Scientist: How does a binder grip a surface where exposed hydrophobic side chains lie among lysines and arginines? That is the problem on large ribosomal subunit protein uL14m from Metschnikowia.

The target sequence is: MIYLKTLLKVVDNSGAQIAECINVLRHKPKNCAKVGDQITVVIKQAKPLNSEITGQSANNRVKRRDICRAVVVRTKAPFRRPDGSVVRFDDNACVLINKNGDPLGTRVSSVVAKELKALEYNKVVSLAPKVF

The starting minibinder, of 94 residues, is: QFELFLRLLKEELSPNDEAFDQLYNMMYSLMLDGEEIDDELYDNIDRYYDENIKELEERLAEGDEEEREHNERALRILRVGKRVFKRFRREARQ

Backbone model:
Amino acid sequence: MIYLKTLLKVVDNSGAQIAECINVLRHKPKNCAKVGDQITVVIKQAKPLNSEITGQSANNRVKRRDICRAVVVRTKAPFRRPDGSVVRFDDNACVLINKNGDPLGTRVSSVVAKELKALEYNKVVSLAPKVF
Amino acid sequence: QFELFLRLLKEELSPNDEAFDQLYNMMYSLMLDGEEIDDELYDNIDRYYDENIKELEERLAEGDEEEREHNERALRILRVGKRVFKRFRREARQ
């Protein structure tokens, strides 16, 4: 479960590295989010803005202290799938998204939970190297 | 600066209110990261409130009865947060 103040690894190429969950109001009143839920984060750590050699496309760079929307793609806490299996990951991770649910970056660098596919985050899923 | 925000929040909400915990924790994370607080951060916070309030108002206008109670609760919390933050910005400049 992702709670307020939970730190998440940002696994896209938006420029953000670490985000902190600041809001789960759009979901259950228990102040927690699970894989596939959208949360609001503040960027706590980001790559320097002077990355002239990176050749990053568009103005999708994110900086420290930006307030962004994100989707949870992994949780350390276990969760149950409909087939009765229990899944958990080694860390908490997210991908930054716009209001339409599309990723801000152009790549996702690590595994995302397959629950995102069922929740129609198709663009996020298509950018990931693995889905588990 | 956070102490002023907290005082104003207590004038609007009981500490036992769920909205109090939500707004307290969010603003704590935004205001107490150990760096200088500037107008850019305050503008980001204002923009956050405005955008999310507008989105919830649109969802309620669409008439989704299954999520209506949840959306009304969230909208109330954000409106209180915006009101308190607006007062906070005004008083912090004094």

Colleague: It begins with helices over the hydrophobic patch and acidic side chains facing the positive charges. Every structure and change in binding here is computed, not measured.

Scientist: Would E to D at position 40 and E to T at position 55, both in helix 3, make it bind any differently?

Colleague: Yes, more weakly, by prediction. Binder E40 and E55 originally form salt bridges with target K63 and R69, respectively. The mutant cannot be placed reliably, so shorter reach and lost charge are only possible causes.

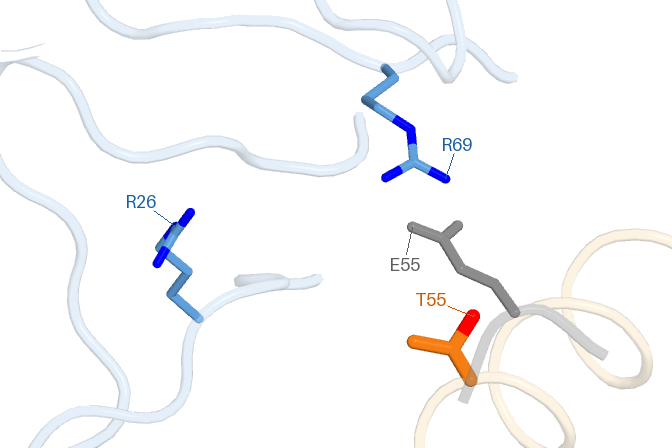
E to T at position 55 near target R26 and R69, with the old side chain gray, the new orange and target residues blue. Dashes in these pictures mark polar contacts in a single prediction; the description keeps to bonds found in a majority of the models.

Scientist: Is binding gained or reduced with E to D at position 35 and R to K at position 59?

Colleague: Neither; predicted binding is about the same. Loop residue 35 loses its salt bridge to target R64, while residue 59 in helix 3 no longer holds a positive charge near target R26. The effects may cancel. The start remains the running best.

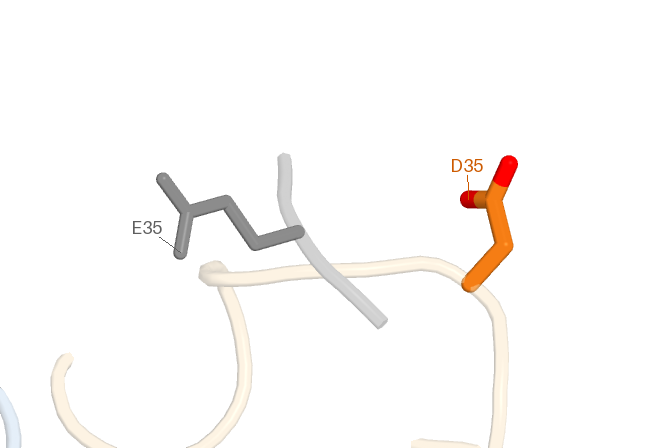
E to D at position 35, with the old binder overlaid on the new pose and no target residue near enough to draw.

Scientist: With E to K at position 18 and L to F at position 30, both in helix 2, is binding tighter or looser?

Colleague: Looser, in the model. Binder E18 has no lasting contact, but L30 nestles against target I22, V42 and I67. A rigid ring may fit that patch less well, though the mutant's placement is uncertain.

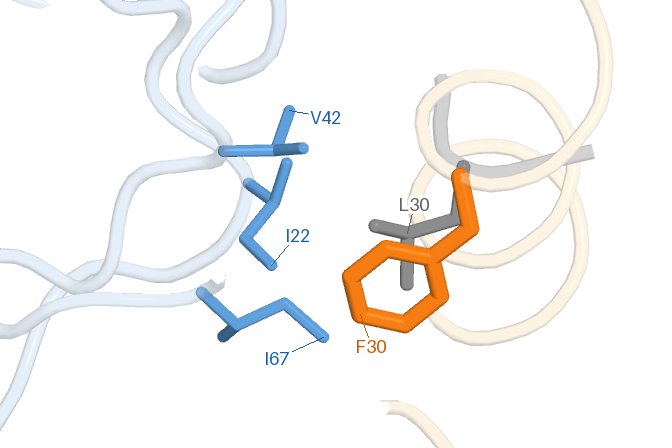
L to F at position 30, beside target I22, V42 and I67.

Scientist: Which way, if any, would L to W at position 30 and E to Y at position 55 move binding?

Colleague: Far downward, by prediction, with no dependable bound arrangement. Tryptophan may crowd the patch that leucine covers, and tyrosine cannot keep the salt bridge to target R69.

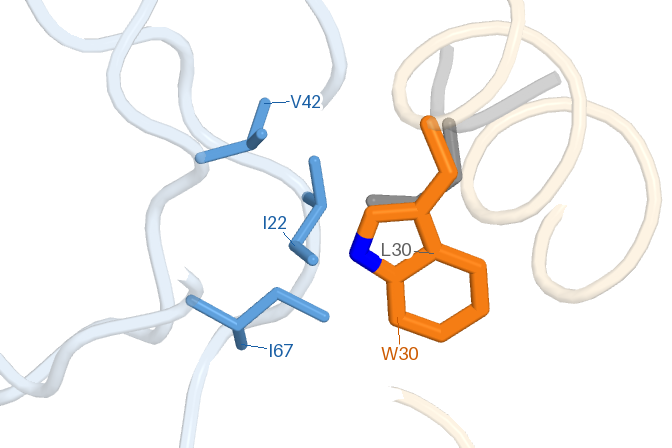
L to W at position 30, beside target I22, V42 and I67.

Scientist: Briefly, how do Q to Y at position 22 and L to F at position 41 change binding?

Colleague: They boost predicted binding, making this the running best. In helix 2, Q22 touches target L25 and hydrogen-bonds to N31. Tyrosine spreads across target L4, L25 and N31 and hydrogen-bonds to the backbone of V24 and L25. In helix 3, F41 keeps leucine's contact with target R65 and adds V42. Either may help by burying more hydrophobic surface.

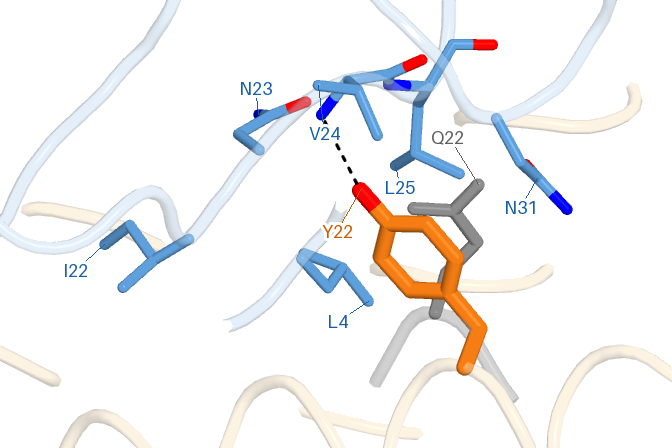
Q to Y at position 22, with target residues including L4, V24, L25 and N31.

Scientist: Would L to F at position 30 with N to E at position 52 bind any differently from the running best?

Colleague: Yes, more weakly, the model says. In helix 3, residue 52 goes from grazing target N23 to a salt bridge with R69. Binder F30 meets the same residues as leucine, but F41 loses target V42, so the added ring may disturb nearby packing.

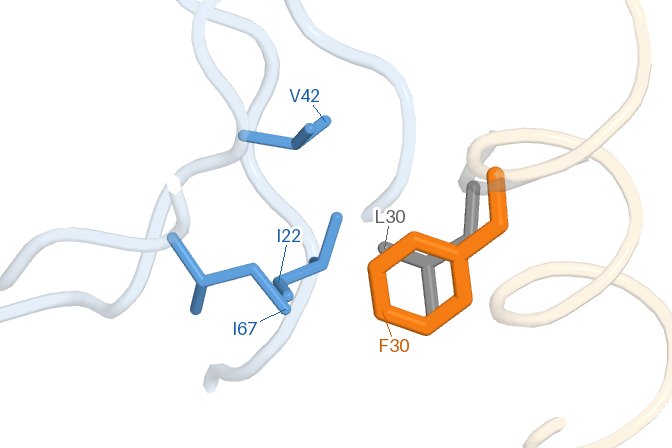
L to F at position 30, with target I22, V42 and I67.

Scientist: Is binding gained or reduced with Y to F at position 22 and M to F at position 26?

Colleague: Greatly reduced, by prediction. Residue 22 loses the hydroxyl that can bond to the target backbone, and a stiff ring replaces the flexible helix 2 methionine lying against target I22. Without a trustworthy pose, either explanation is tentative.

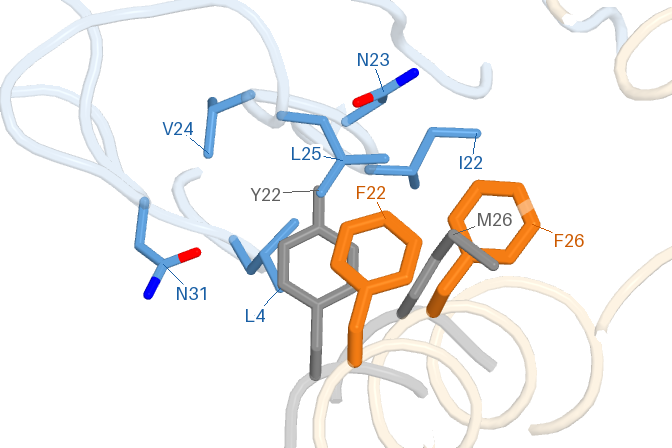
Y to F at position 22 and M to F at position 26, near target I22, V24 and L25.

Scientist: Do E to R at position 11 and S to F at position 29 tighten or loosen binding?

Colleague: They loosen modelled binding sharply. Residue 11 in helix 1 stays off the interface. In helix 2, S29 hydrogen-bonds to target E20 and makes a backbone hydrogen bond with K44. Phenylalanine loses both and leans on target K5, which binder N25 and Y28 stop touching. This spot seems to suit something small and polar.

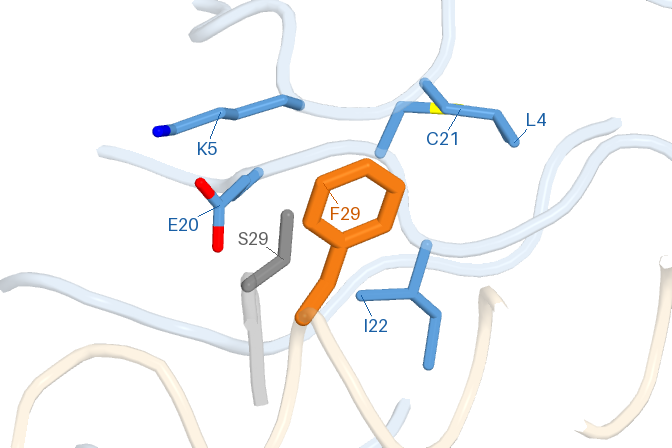
S to F at position 29, near target K5 and E20.

Scientist: In what direction would Y to F at position 22 with L to Y at position 30 move binding?

Colleague: Steeply downward, as computed, and no convincing pose emerges. Plausibly the mutant removes a hydroxyl useful beside the target backbone and puts a bulky, polar-tipped ring against hydrophobic target I22, V42 and I67.

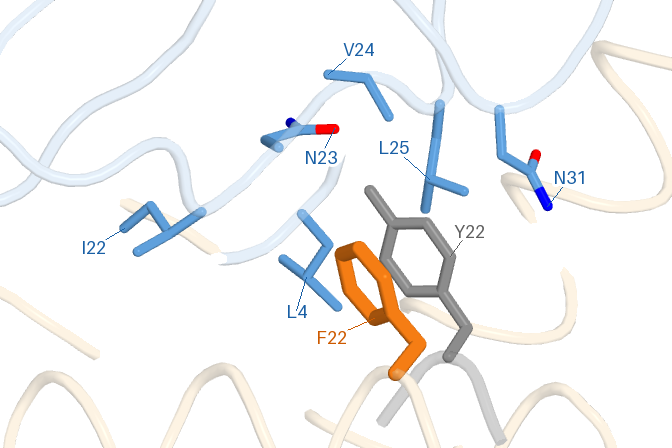
Y to F at position 22, near target L4, V24, L25 and N31.

Scientist: What do F to M at position 41 and F to L at position 88 do to binding?

Colleague: They boost predicted binding, and both join the running best. Binder M41 rests on target R65 without phenylalanine's V42 contact, while residue 88 in helix 4 has no regular target partner either way. Binder N44 gains a hydrogen bond to the target R65 backbone, and Y22 one to target N23, though other contacts go. Flexible methionine may let the helices settle, but the contacts give no clear explanation.

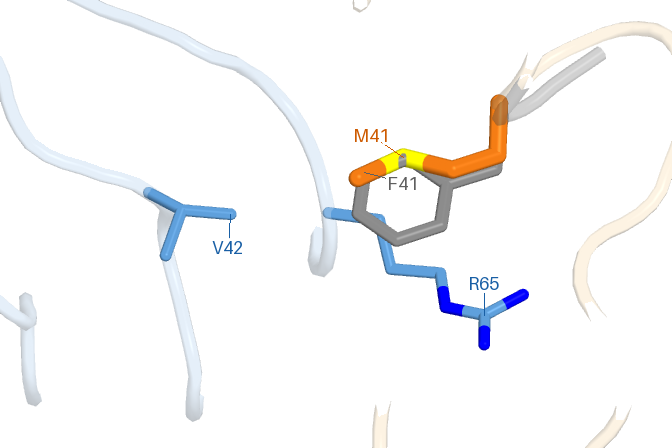
F to M at position 41, beside target V42 and R65.

Scientist: Would I to L at position 37 and E to D at position 67 make any difference?

Colleague: Yes, weaker binding is expected. Loop residue 37 only brushes target R65 in either form, and D67 in helix 4 newly skims target K28. Those contacts explain little, though binder Y22 loses hydrogen bonds to target N23 and L25.

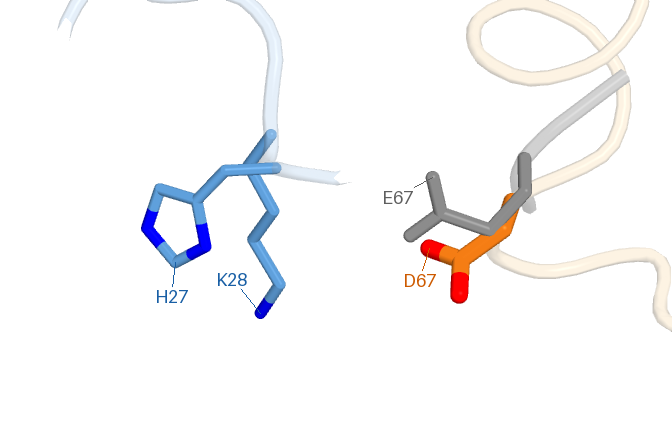
E to D at position 67, near target H27 and K28.

Scientist: Is binding gained or reduced with D to Q at position 38 and N to Q at position 44?

Colleague: Neither; it is essentially unchanged in the prediction, so neither is kept. Loop residue 38 gives up a faint contact with target R65. In helix 3, the longer Q44 moves its hydrogen bond from the backbone of target R65 to that of I67, apparently an even trade.

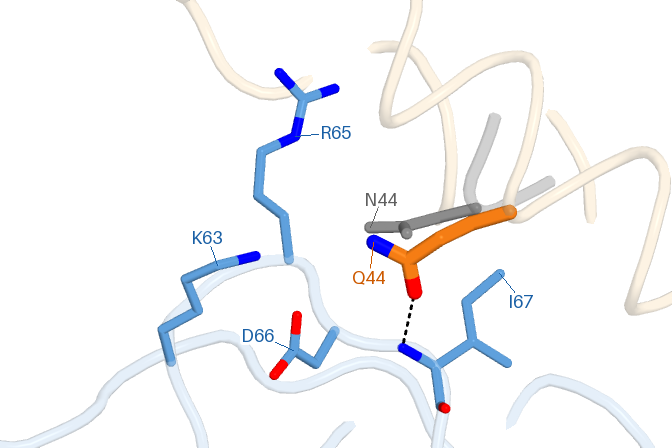
N to Q at position 44, near target R65 and I67.

Scientist: With N to E at position 52 and R to W at position 73, is binding tighter or looser?

Colleague: Tighter, by prediction, and this becomes the running best. Where asparagine hardly reaches target N23 and T40, E52 hydrogen-bonds to both and pairs with target R26, as binder E55 now does too. In helix 4, residue 73 trades a hydrogen bond to target N31 for a broad ring against L25 and K30, also shedding positive charge beside a basic surface. E52 appeared earlier in a losing mutant, so neither mutation earns sole credit.

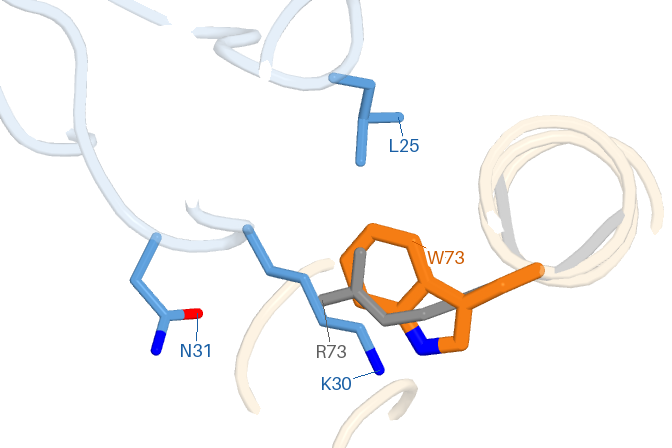
R to W at position 73, beside target L25, K30 and N31.

Scientist: Which way would Y to R at position 22 and E to K at position 55 move binding?

Colleague: Far downward, in the model. Binder R22 bonds to target N31 and the V24 backbone but loses tyrosine's packing against L4, V24 and L25. Binder K55 replaces salt bridges to target R26 and R69 with likely repulsion from R69.

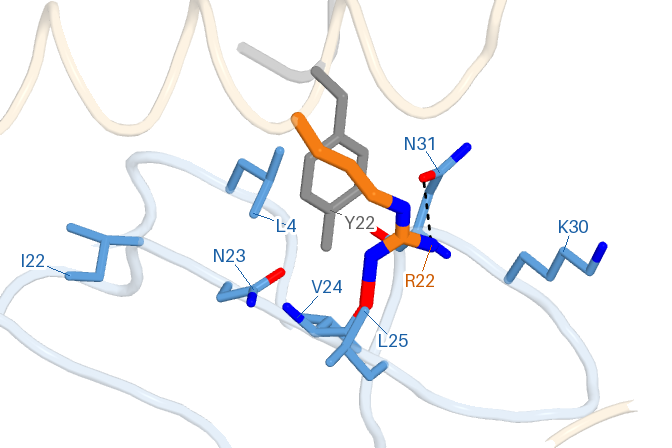
Y to R at position 22, near target L4, V24, L25 and N31.

Scientist: How do M to R at position 41 and I to T at position 45 change binding?

Colleague: They erode predicted binding. Residue 45 in helix 3 stays at the fringe of target I67. Residue 41 still lies against target R65 but now shares its charge, which may explain why binder D33, E35 and E36 lose backbone hydrogen bonds with target R64 and R65.

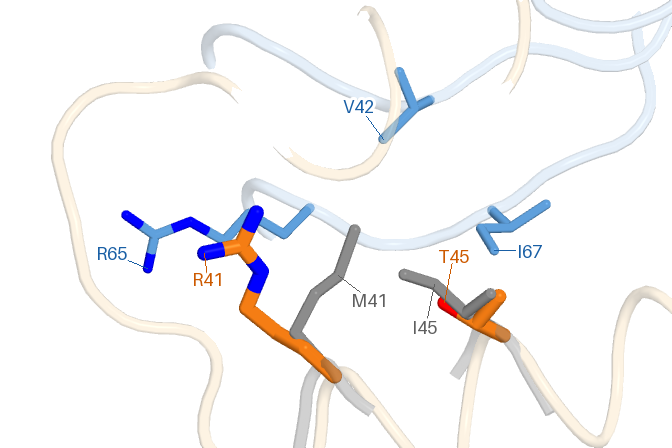
M to R at position 41 and I to T at position 45, near target V42, R65 and I67.

Scientist: Would E to N at position 18 and D to A at position 38 alter binding?

Colleague: Yes, it is predicted to weaken. Residue 18 loses a marginal contact with target K30. In the running best, D38 forms a salt bridge with target R65, which alanine cannot. The same loop backbone bonds disappear, suggesting that this charge helps seat the loop.

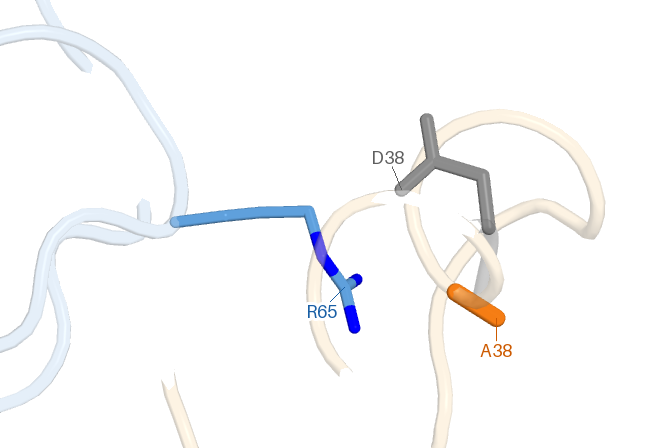
D to A at position 38, beside target R65.

Scientist: Which design comes out best overall?

Colleague: The one carrying Y22, M41, E52, W73 and L88, predicted to bind far better than the start, with a confidently modelled interface.

Its sequence is: QFELFLRLLKEELSPNDEAFDYLYNMMYSLMLDGEEIDDEMYDNIDRYYDEEIKELEERLAEGDEEEREHNEWALRILRVGKRVFKRLRREARQ

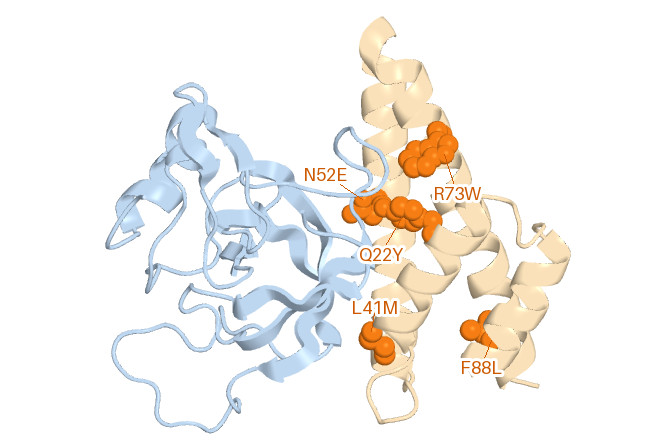
The final complex, with the target pale blue, the binder pale orange and side chains that differ from the start as orange spheres.

Scientist: So what does this target want from a binder?

Colleague: The predictions favor a fitted hydrophobic centre with acidic edges, though paired mutations leave individual contributions uncertain. Binder M26, L30 and Y48 cover the patch around target I22, while Y22 and W73 lay rings on target L25, with tyrosine also bonding to the backbone. Small, polar S29 suits target E20, and neutral, flexible M41 suits target R65. Binder D33, E35, D38 and E40 meet the target's K63 to R65 stretch, and E52 and E55 between them engage target R26 and R69.

The predictions argue against aromatic rings at binder positions 29 and 30, swapping Y22 for phenylalanine or arginine, positive charge at 41 or 55, and removing acids that hold salt bridges.